The target was the exodeoxyribonuclease 7 small subunit from Cytophagales: MENKALSYEQAIARIEEIVSLLETGEKGMDELSDLVKEASQLVKSCKAKLRMTEEEIAKALDEAEKLD

The starting design was this antibody Fv: VH: QVQLVESGGGVVRPGRSLRLSCAASGFTFSTYGMNWVRQAPGKGLEWVAYIRARSGDKYYRDSVKGRFTISRDDSKNTLYLQMNSLRTEDTAVYYCARDRSGSLSSSTGLGAMGVWGLGTTVTVSS VL: DIVMTQSPLSLSVTPGEPASISCRSSQSLQDDIGLNYLDWYLQKPGHSPQLLIYLGSLQLSGVPDRFSGSGSGTEYTLKISRVEAEDVGVYYCMQDFVNTDTFGQGTKLEIK

This is the structural model for those sequences.
Amino acid sequence: MENKALSYEQAIARIEEIVSLLETGEKGMDELSDLVKEASQLVKSCKAKLRMTEEEIAKALDEAEKLD
Amino acid sequence: QVQLVESGGGVVRPGRSLRLSCAASGFTFSTYGMNWVRQAPGKGLEWVAYIRARSGDKYYRDSVKGRFTISRDDSKNTLYLQMNSLRTEDTAVYYCARDRSGSLSSSTGLGAMGVWGLGTTVTVSS
Amino acid sequence: DIVMTQSPLSLSVTPGEPASISCRSSQSLQDDIGLNYLDWYLQKPGHSPQLLIYLGSLQLSGVPDRFSGSGSGTEYTLKISRVEAEDVGVYYCMQDFVNTDTFGQGTKLEIK
Repeated sequence: MENKALSYEQAIARIEEIVSLLETGEKGMDELSDLVKEASQLVKSCKAKLRMTEEEIAKALDEAEKLD
Repeated sequence: QVQLVESGGGVVRPGRSLRLSCAASGFTFSTYGMNWVRQAPGKGLEWVAYIRARSGDKYYRDSVKGRFTISRDDSKNTLYLQMNSLRTEDTAVYYCARDRSGSLSSSTGLGAMGVWGLGTTVTVSS
Repeated sequence: DIVMTQSPLSLSVTPGEPASISCRSSQSLQDDIGLNYLDWYLQKPGHSPQLLIYLGSLQLSGVPDRFSGSGSGTEYTLKISRVEAEDVGVYYCMQDFVNTDTFGQGTKLEIK
């Protein structure tokens, strides 16, 4: 089943797209506000994903040290 | 002002065809994914079909695949639904609905439906 | 298809009191980065549907602050902190996680 789920890279691309949409000035104030809300949620989600990946790397390094 | 106006509804017998149109204005039509959603009398909402901006990729609910075709003409700011082999269970008000935000590419799947038309009524009866 | 199940199917609320509507999906609507592809709509009597909440919890501009969405994965809730007469209608959740969207069956909200 095809899905609309965003990868981290696709989320970054969407954030960049939202910035571009905000820069054109063609949108009304309500649509601009909604785009900012979406971008904020995307940034929050991407930061959370990055923190999880850092934790996974830290665990792997800790396990490697224990094998010494 | 952002506006969607459906037309082309009517009363037809089973097995016949209808073509619905949705005229769009007040926004850059070509950058938005577009939907058809229907509602049978006294019933809930039922998504029917979607067409992506730019790529034109099309998706349908199973019960209409092979019978209905969604299409768009970006030069006329118009969305279409060709409904063939109509059945009595296709009787409904048909709404045109636009994704809440536009996309400069076809890569985004964030398509909550932010703008709706008033609907056009399709009645299929013998 | 992803099945969306709402509860209750109807509710009757005294003006000024809170209301809560639940929506459950047959599979997770959450993607790899934690976004929840669940939207809430209101259809007032005699009107077209209108979007209230998208991505599980983001309130569309122009929607009163008393409407809020929460939840993740397979369970979602729409809350109205203080119901007003204008809030009467049928509320629908919808998943847009996959390309073939599906609505819940609707929850009718009435004023006592």

Every structure and effect on binding here was computed, so each is a plausible guess rather than a measurement.

We begin with H:Ser105Tyr in CDR-H3, a swap predicted to be harmless. (H: and L: mark the antibody's heavy and light chains, target residues have no prefix, and each chain is numbered sequentially.) The serine's backbone had hydrogen-bonded to Glu17, whereas tyrosine rested against that residue. The trade brought no advantage, so serine stayed.

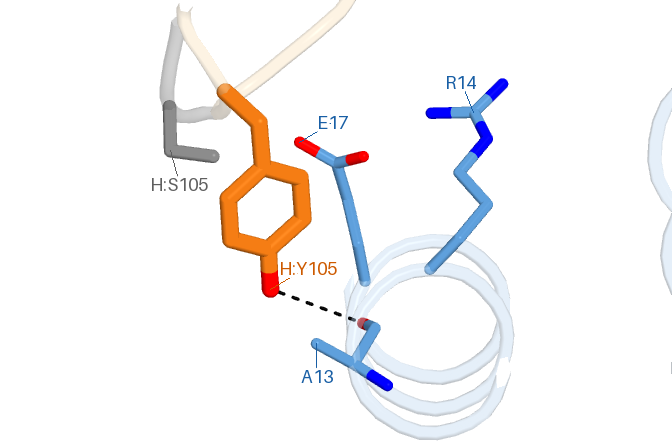
H:Ser105Tyr, with the old side chain gray, the new one orange, and the target's Ala13, Arg14 and Glu17 blue. These views use one predicted model apiece and draw its polar contacts as dashes; the description keeps to bonds found in a majority of the models.

L:Leu55Tyr, in CDR-L2, gave a predicted gain and became the best design so far. Leucine had grazed Glu38, and tyrosine brushed Leu6 as well. Elsewhere, H:Gly109 gained a backbone hydrogen bond with Lys4, while H:Tyr32 lost its bond to Glu31 and H:Leu104 its packing against Glu17 and Leu21. These mixed changes offered no clear explanation.

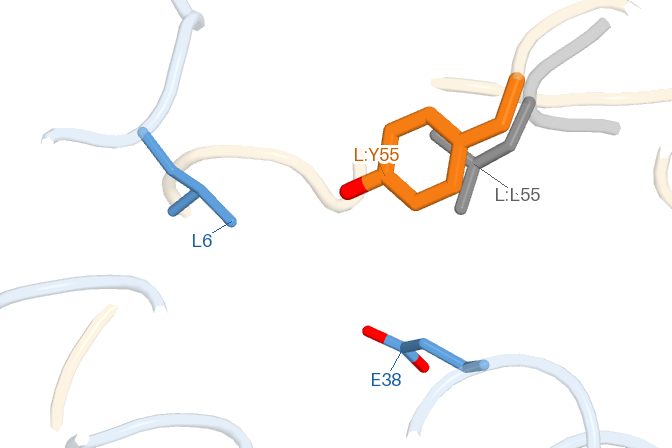
L:Leu55Tyr beside the target's Leu6 and Glu38.

In the same loop, L:Leu60Val was predicted to be harmful and was dropped. Both side chains only skimmed Asp34 and Lys37, and H:Leu104 and H:Ser105 actually gained contacts with Glu17, so the contacts left the loss unexplained.

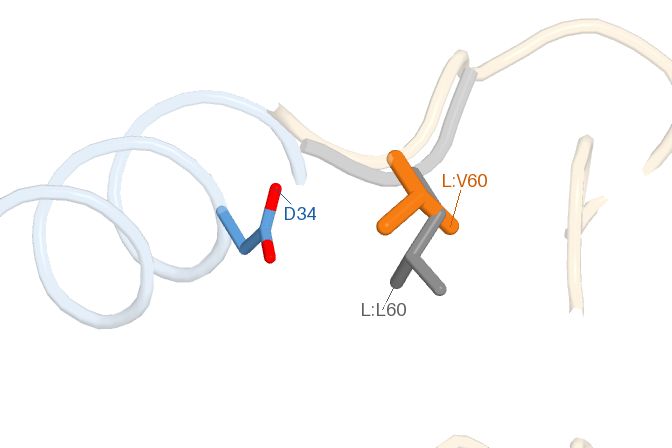
L:Leu60Val with the target's Asp34.

H:Tyr32Trp, in CDR-H1, brought a large predicted loss. Tyrosine had lightly touched Glu31, but tryptophan found no lasting partner. H:Ser103 also lost its hydrogen bond to Glu17, H:Thr108 came away from Leu6, and H:Arg100 no longer sat near Arg14. Perhaps the bigger ring disturbed CDR-H3.

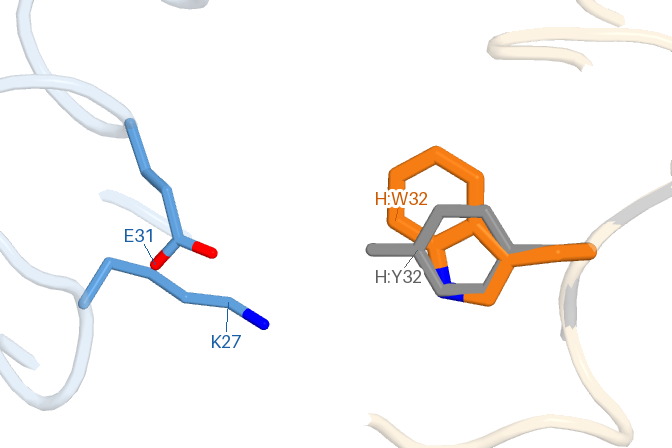
H:Tyr32Trp with the target's Lys27 and Glu31.

Back in CDR-L2, L:Tyr55Glu was predicted to be very harmful. Tyrosine had sat at the edge of Leu6 and Glu38, whereas the glutamate variant could not be placed reliably on the target. Repulsion from Glu38, which neither leucine nor tyrosine would suffer, was one possible cause.

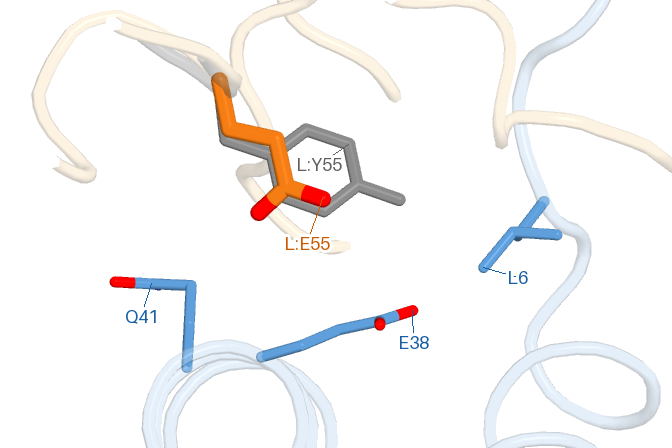
L:Tyr55Glu with the target's Leu6, Glu38 and Gln41.

The CDR-H3 swap H:Gly102Gln was predicted to be helpful and was carried forward. Glycine had offered only a backbone hydrogen bond to Arg14. Glutamine kept it, lay against Leu21 and hydrogen-bonded to Lys27, probably because its hydrocarbon stem suited the leucine and its amide tip the lysine. Nearby, H:Leu104 regained its packing, and a bond to Glu17 passed from H:Ser103 to the backbone of H:Ser105.

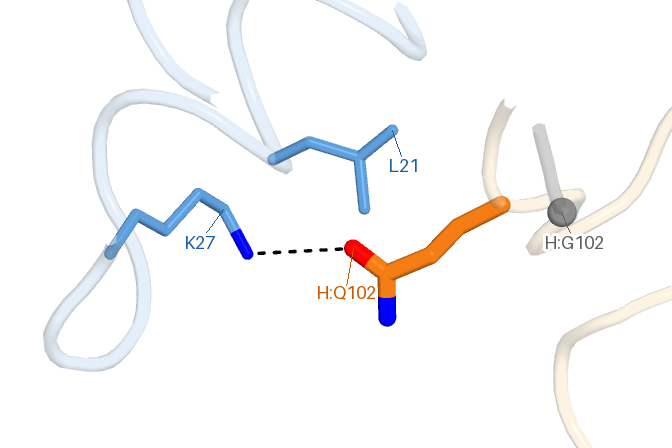
H:Gly102Gln beside the target's Leu21 and Lys27.

Further along that loop, H:Thr108Val made no predicted difference, so threonine stayed. Threonine had nestled against Lys4 and hydrogen-bonded to its backbone. Valine, similar in shape but lacking the hydroxyl, merely brushed Leu6 and Arg14, and L:Asp31 lost its bond to the Leu6 backbone. Apparently neither bond was essential.

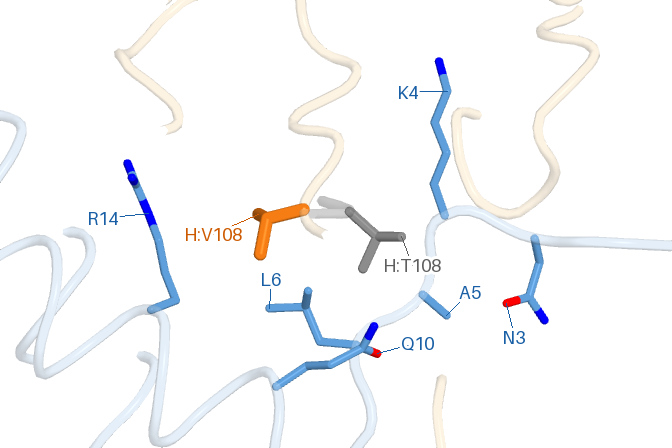
H:Thr108Val among target residues including Lys4, Leu6 and Arg14.

With H:Ser101Tyr, also in CDR-H3, came a large predicted loss. Serine's hydrogen bond to Arg14 gave way to tyrosine packing against that arginine, and H:Leu110 lost its own contact there. The site seemed to suit a small polar group better than a bulky ring.

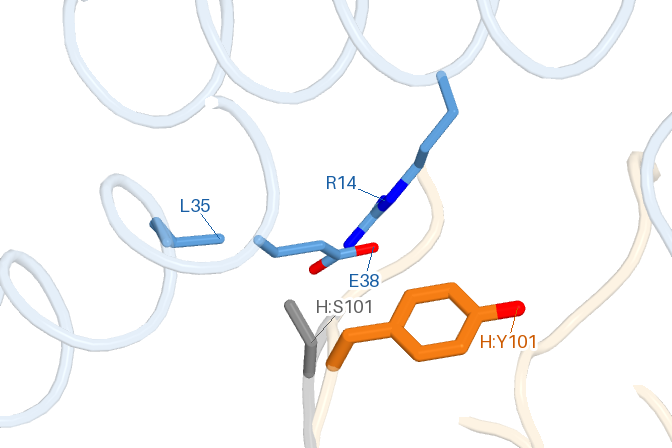
H:Ser101Tyr with the target's Arg14, Leu35 and Glu38.

H:Thr108Ile was predicted to be harmless, though it was not kept. Isoleucine exchanged threonine's hold on Lys4 for packing against Leu6 and Arg14. H:Tyr50 now met Lys4 and the H:Ser107 backbone bonded to Gln10, while L:Asp31 again lost its bond to Leu6. These changes may have cancelled out.

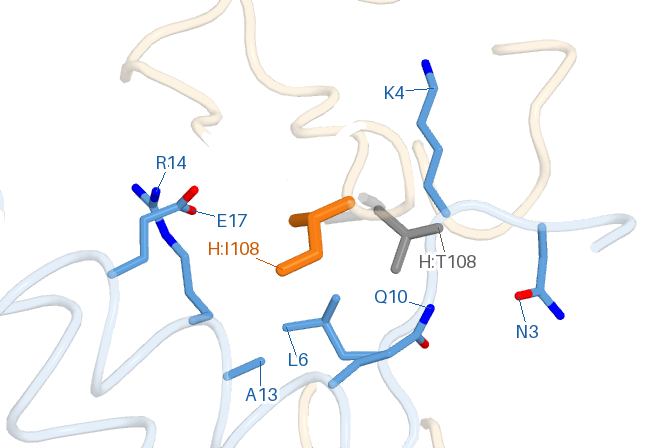
H:Thr108Ile among target residues including Lys4, Leu6, Gln10 and Arg14.

The variant L:Asp31Ser + L:Asn99Gln, spanning CDR-L1 and CDR-L3, produced a predicted gain and became the best design so far. Aspartate had leaned on Ala5 and bonded to the Leu6 backbone, while serine hardly reached either. Asparagine had only skirted Glu2, Asn3 and Lys4, but the longer glutamine lay against Glu2 and Lys4 and bonded to Glu2 backbone to backbone. H:Tyr59 also settled against Glu2. A closer fit to the target's N-terminus may have been responsible, although neither swap was tested alone.

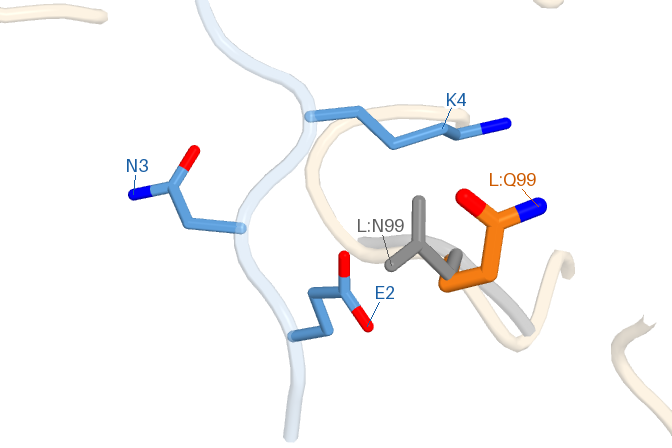
L:Asn99Gln beside the target's Glu2, Asn3 and Lys4.

For L:Phe97Tyr, in CDR-L3, the prediction was neutral, and phenylalanine remained. Either residue covered Asn3 and Ala5 and shared a backbone hydrogen bond with Lys4. H:Thr108 picked up contact with Leu6, but the added hydroxyl appeared to contribute little.

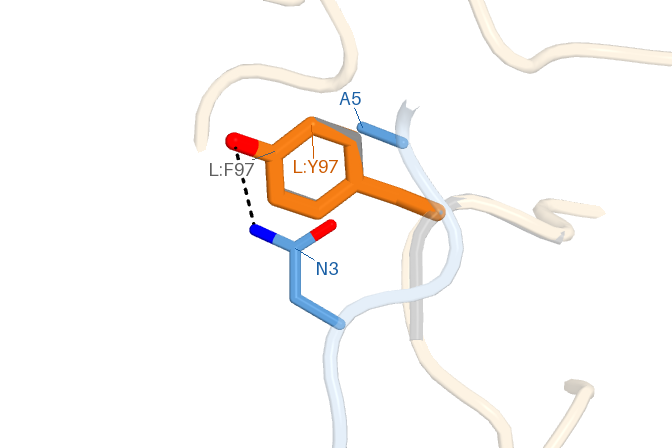
L:Phe97Tyr beside the target's Asn3 and Ala5.

In CDR-L1, L:Gln27Met + L:Ile33Trp was predicted to be very harmful. Neither residue at L:27 engaged the target steadily. Isoleucine had fitted against Tyr8, Ser45 and Lys49. Tryptophan left Tyr8, spread onto Leu6, Ser7, Ala11, Leu42 and Cys46, and bonded to the Leu6 backbone. Meanwhile L:Leu35 lost Ser45 and L:Tyr55 closed in on Glu38. The ring may have crowded the site despite its broader contact, but the pairing left the cause uncertain.

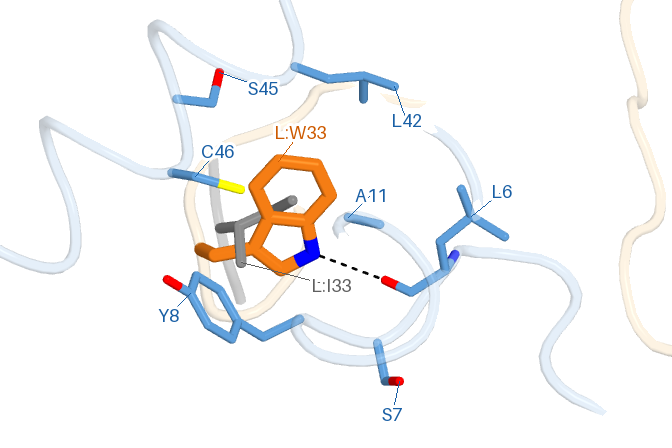
L:Ile33Trp among target residues including Leu6, Tyr8, Leu42 and Ser45.

H:Leu110Val + H:Gly111Tyr, in CDR-H3, yielded neither a predicted gain nor a loss and was set aside. Valine preserved leucine's packing against Arg14, and tyrosine pressed on Lys4, which glycine had scarcely reached. H:Thr108 added contacts with Ala13, Arg14 and Glu17. Here too, touching more of the target did not mean a better prediction.

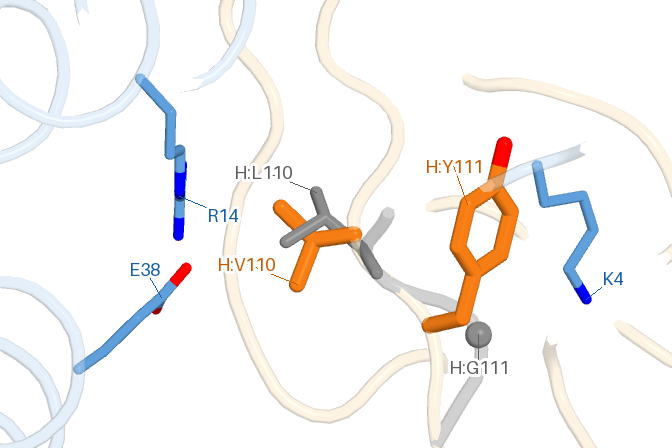
H:Leu110Val + H:Gly111Tyr with the target's Lys4, Arg14 and Glu38.

Removing a side chain with H:Ser105Gly was predicted to be harmless, and the best design so far stood. The hydrogen bond to Glu17 came from the backbone, so glycine made it too. Since tyrosine had also been tolerated, this side chain seemed to matter little.

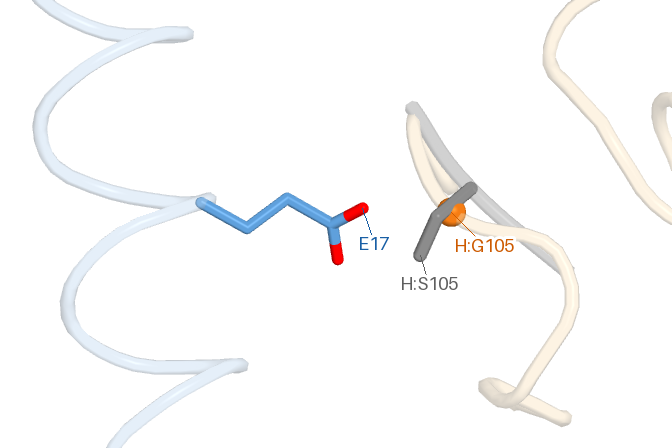
H:Ser105Gly beside the target's Glu17.

The CDR-H3 pair H:Arg100Tyr + H:Thr108Asp led to a predicted loss. Arginine had formed a salt bridge with Glu38, despite lying near the positive Arg14. Tyrosine instead rested against Asp34 and hydrogen-bonded to it. Aspartate traded threonine's Lys4 contacts for a backbone bond to Arg14, and L:Leu58 slipped off Lys37. Either swap could have contributed.

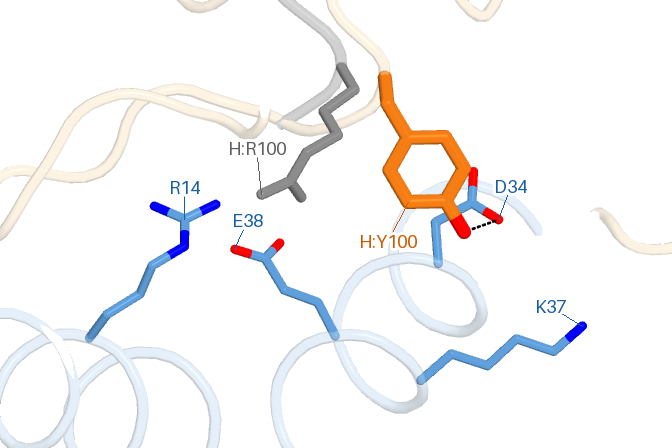
H:Arg100Tyr with the target's Arg14, Asp34, Lys37 and Glu38.

H:Gly111Met + L:Ile33Thr, in CDR-H3 and CDR-L1, was predicted to be strongly harmful. Glycine had lain just within reach of Lys4, and isoleucine against Tyr8, Ser45 and Lys49, but this variant gave no trustworthy complex for comparison. The smaller, more polar threonine may have weakened that packing, though methionine could not be ruled out.

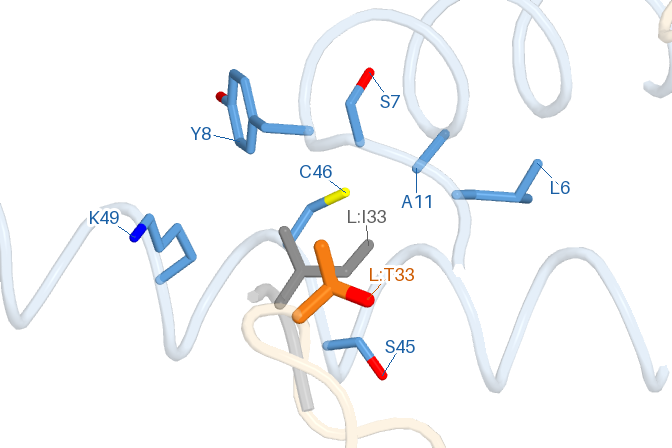
L:Ile33Thr with target residues including Tyr8, Ser45 and Lys49.

On its own, H:Arg100Gln gave a predicted loss. Neutral glutamine gave up the Glu38 salt bridge and only grazed Asp34, while H:Ser101 switched its hydrogen bond from Arg14 to Glu38. Both variants lacking this arginine fared worse, suggesting that the bridge outweighed any repulsion from Arg14.

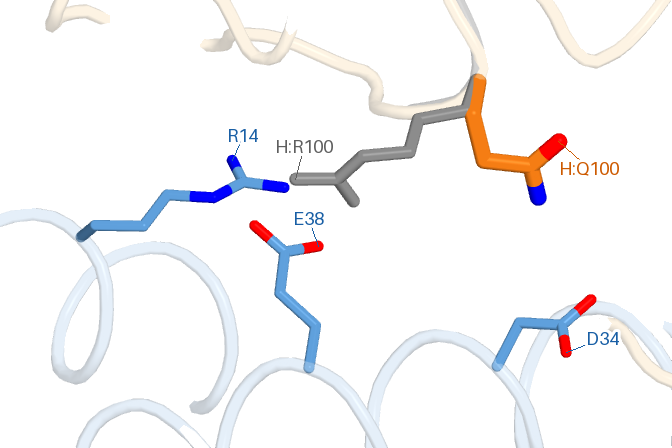
H:Arg100Gln with the target's Arg14, Asp34 and Glu38.

L:Leu35Asn, in CDR-L1, was predicted to be harmless but was not adopted. Leucine had lain across Gln41, Leu42 and Ser45, whereas asparagine hydrogen-bonded to Gln41 and Ser45. This partly polar helix face seemed to accept either chemistry, perhaps helped by L:Tyr55 moving against Leu42.

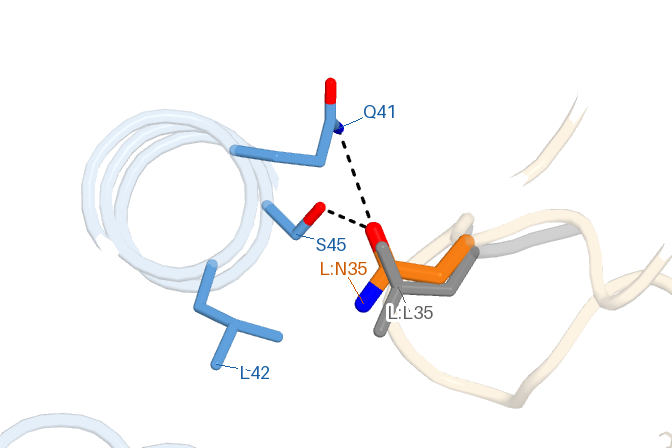
L:Leu35Asn beside the target's Gln41, Leu42 and Ser45.

The best design overall carried L:Leu55Tyr + H:Gly102Gln + L:Asp31Ser + L:Asn99Gln, a large predicted gain over the start: VH: QVQLVESGGGVVRPGRSLRLSCAASGFTFSTYGMNWVRQAPGKGLEWVAYIRARSGDKYYRDSVKGRFTISRDDSKNTLYLQMNSLRTEDTAVYYCARDRSQSLSSSTGLGAMGVWGLGTTVTVSS VL: DIVMTQSPLSLSVTPGEPASISCRSSQSLQSDIGLNYLDWYLQKPGHSPQLLIYYGSLQLSGVPDRFSGSGSGTEYTLKISRVEAEDVGVYYCMQDFVQTDTFGQGTKLEIK

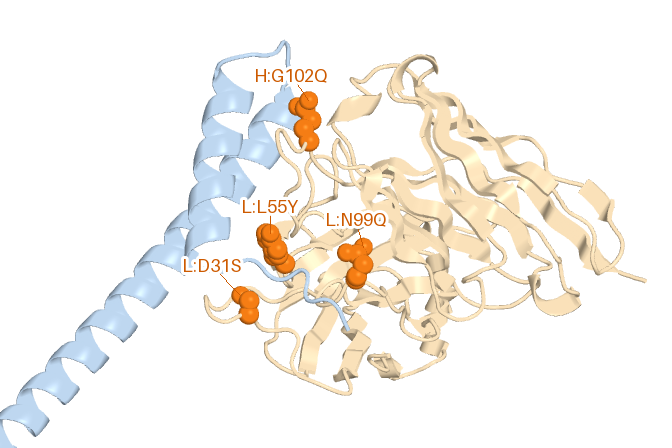
The whole final complex, with the target pale blue, the binder pale orange, and side chains that differ from the start as orange spheres.

So what did this target want? Along its helices, the predictions favored a positive H:Arg100 facing Glu38, a small polar H:Ser101 at Arg14, and a longer H:Gln102 reaching Leu21 and the loop residue Lys27, with the CDR-H3 backbone holding Glu17.

At the target's N-terminus, they favored an aromatic ring at L:97 over Asn3 and Ala5, and L:Gln99 together with L:Ser31, alongside the unchanged salt bridge from L:Asp101 to Lys4. They also preferred tyrosine at L:55 and, on the evidence of paired swaps only, a medium-sized hydrophobic residue at L:33. Positions H:105, H:108 and L:35 tolerated the single swaps tried.

The predictions argued against an acid at L:55, a bulky ring at H:101, tryptophan at H:32, valine at L:60, and giving up the salt bridge to Glu38.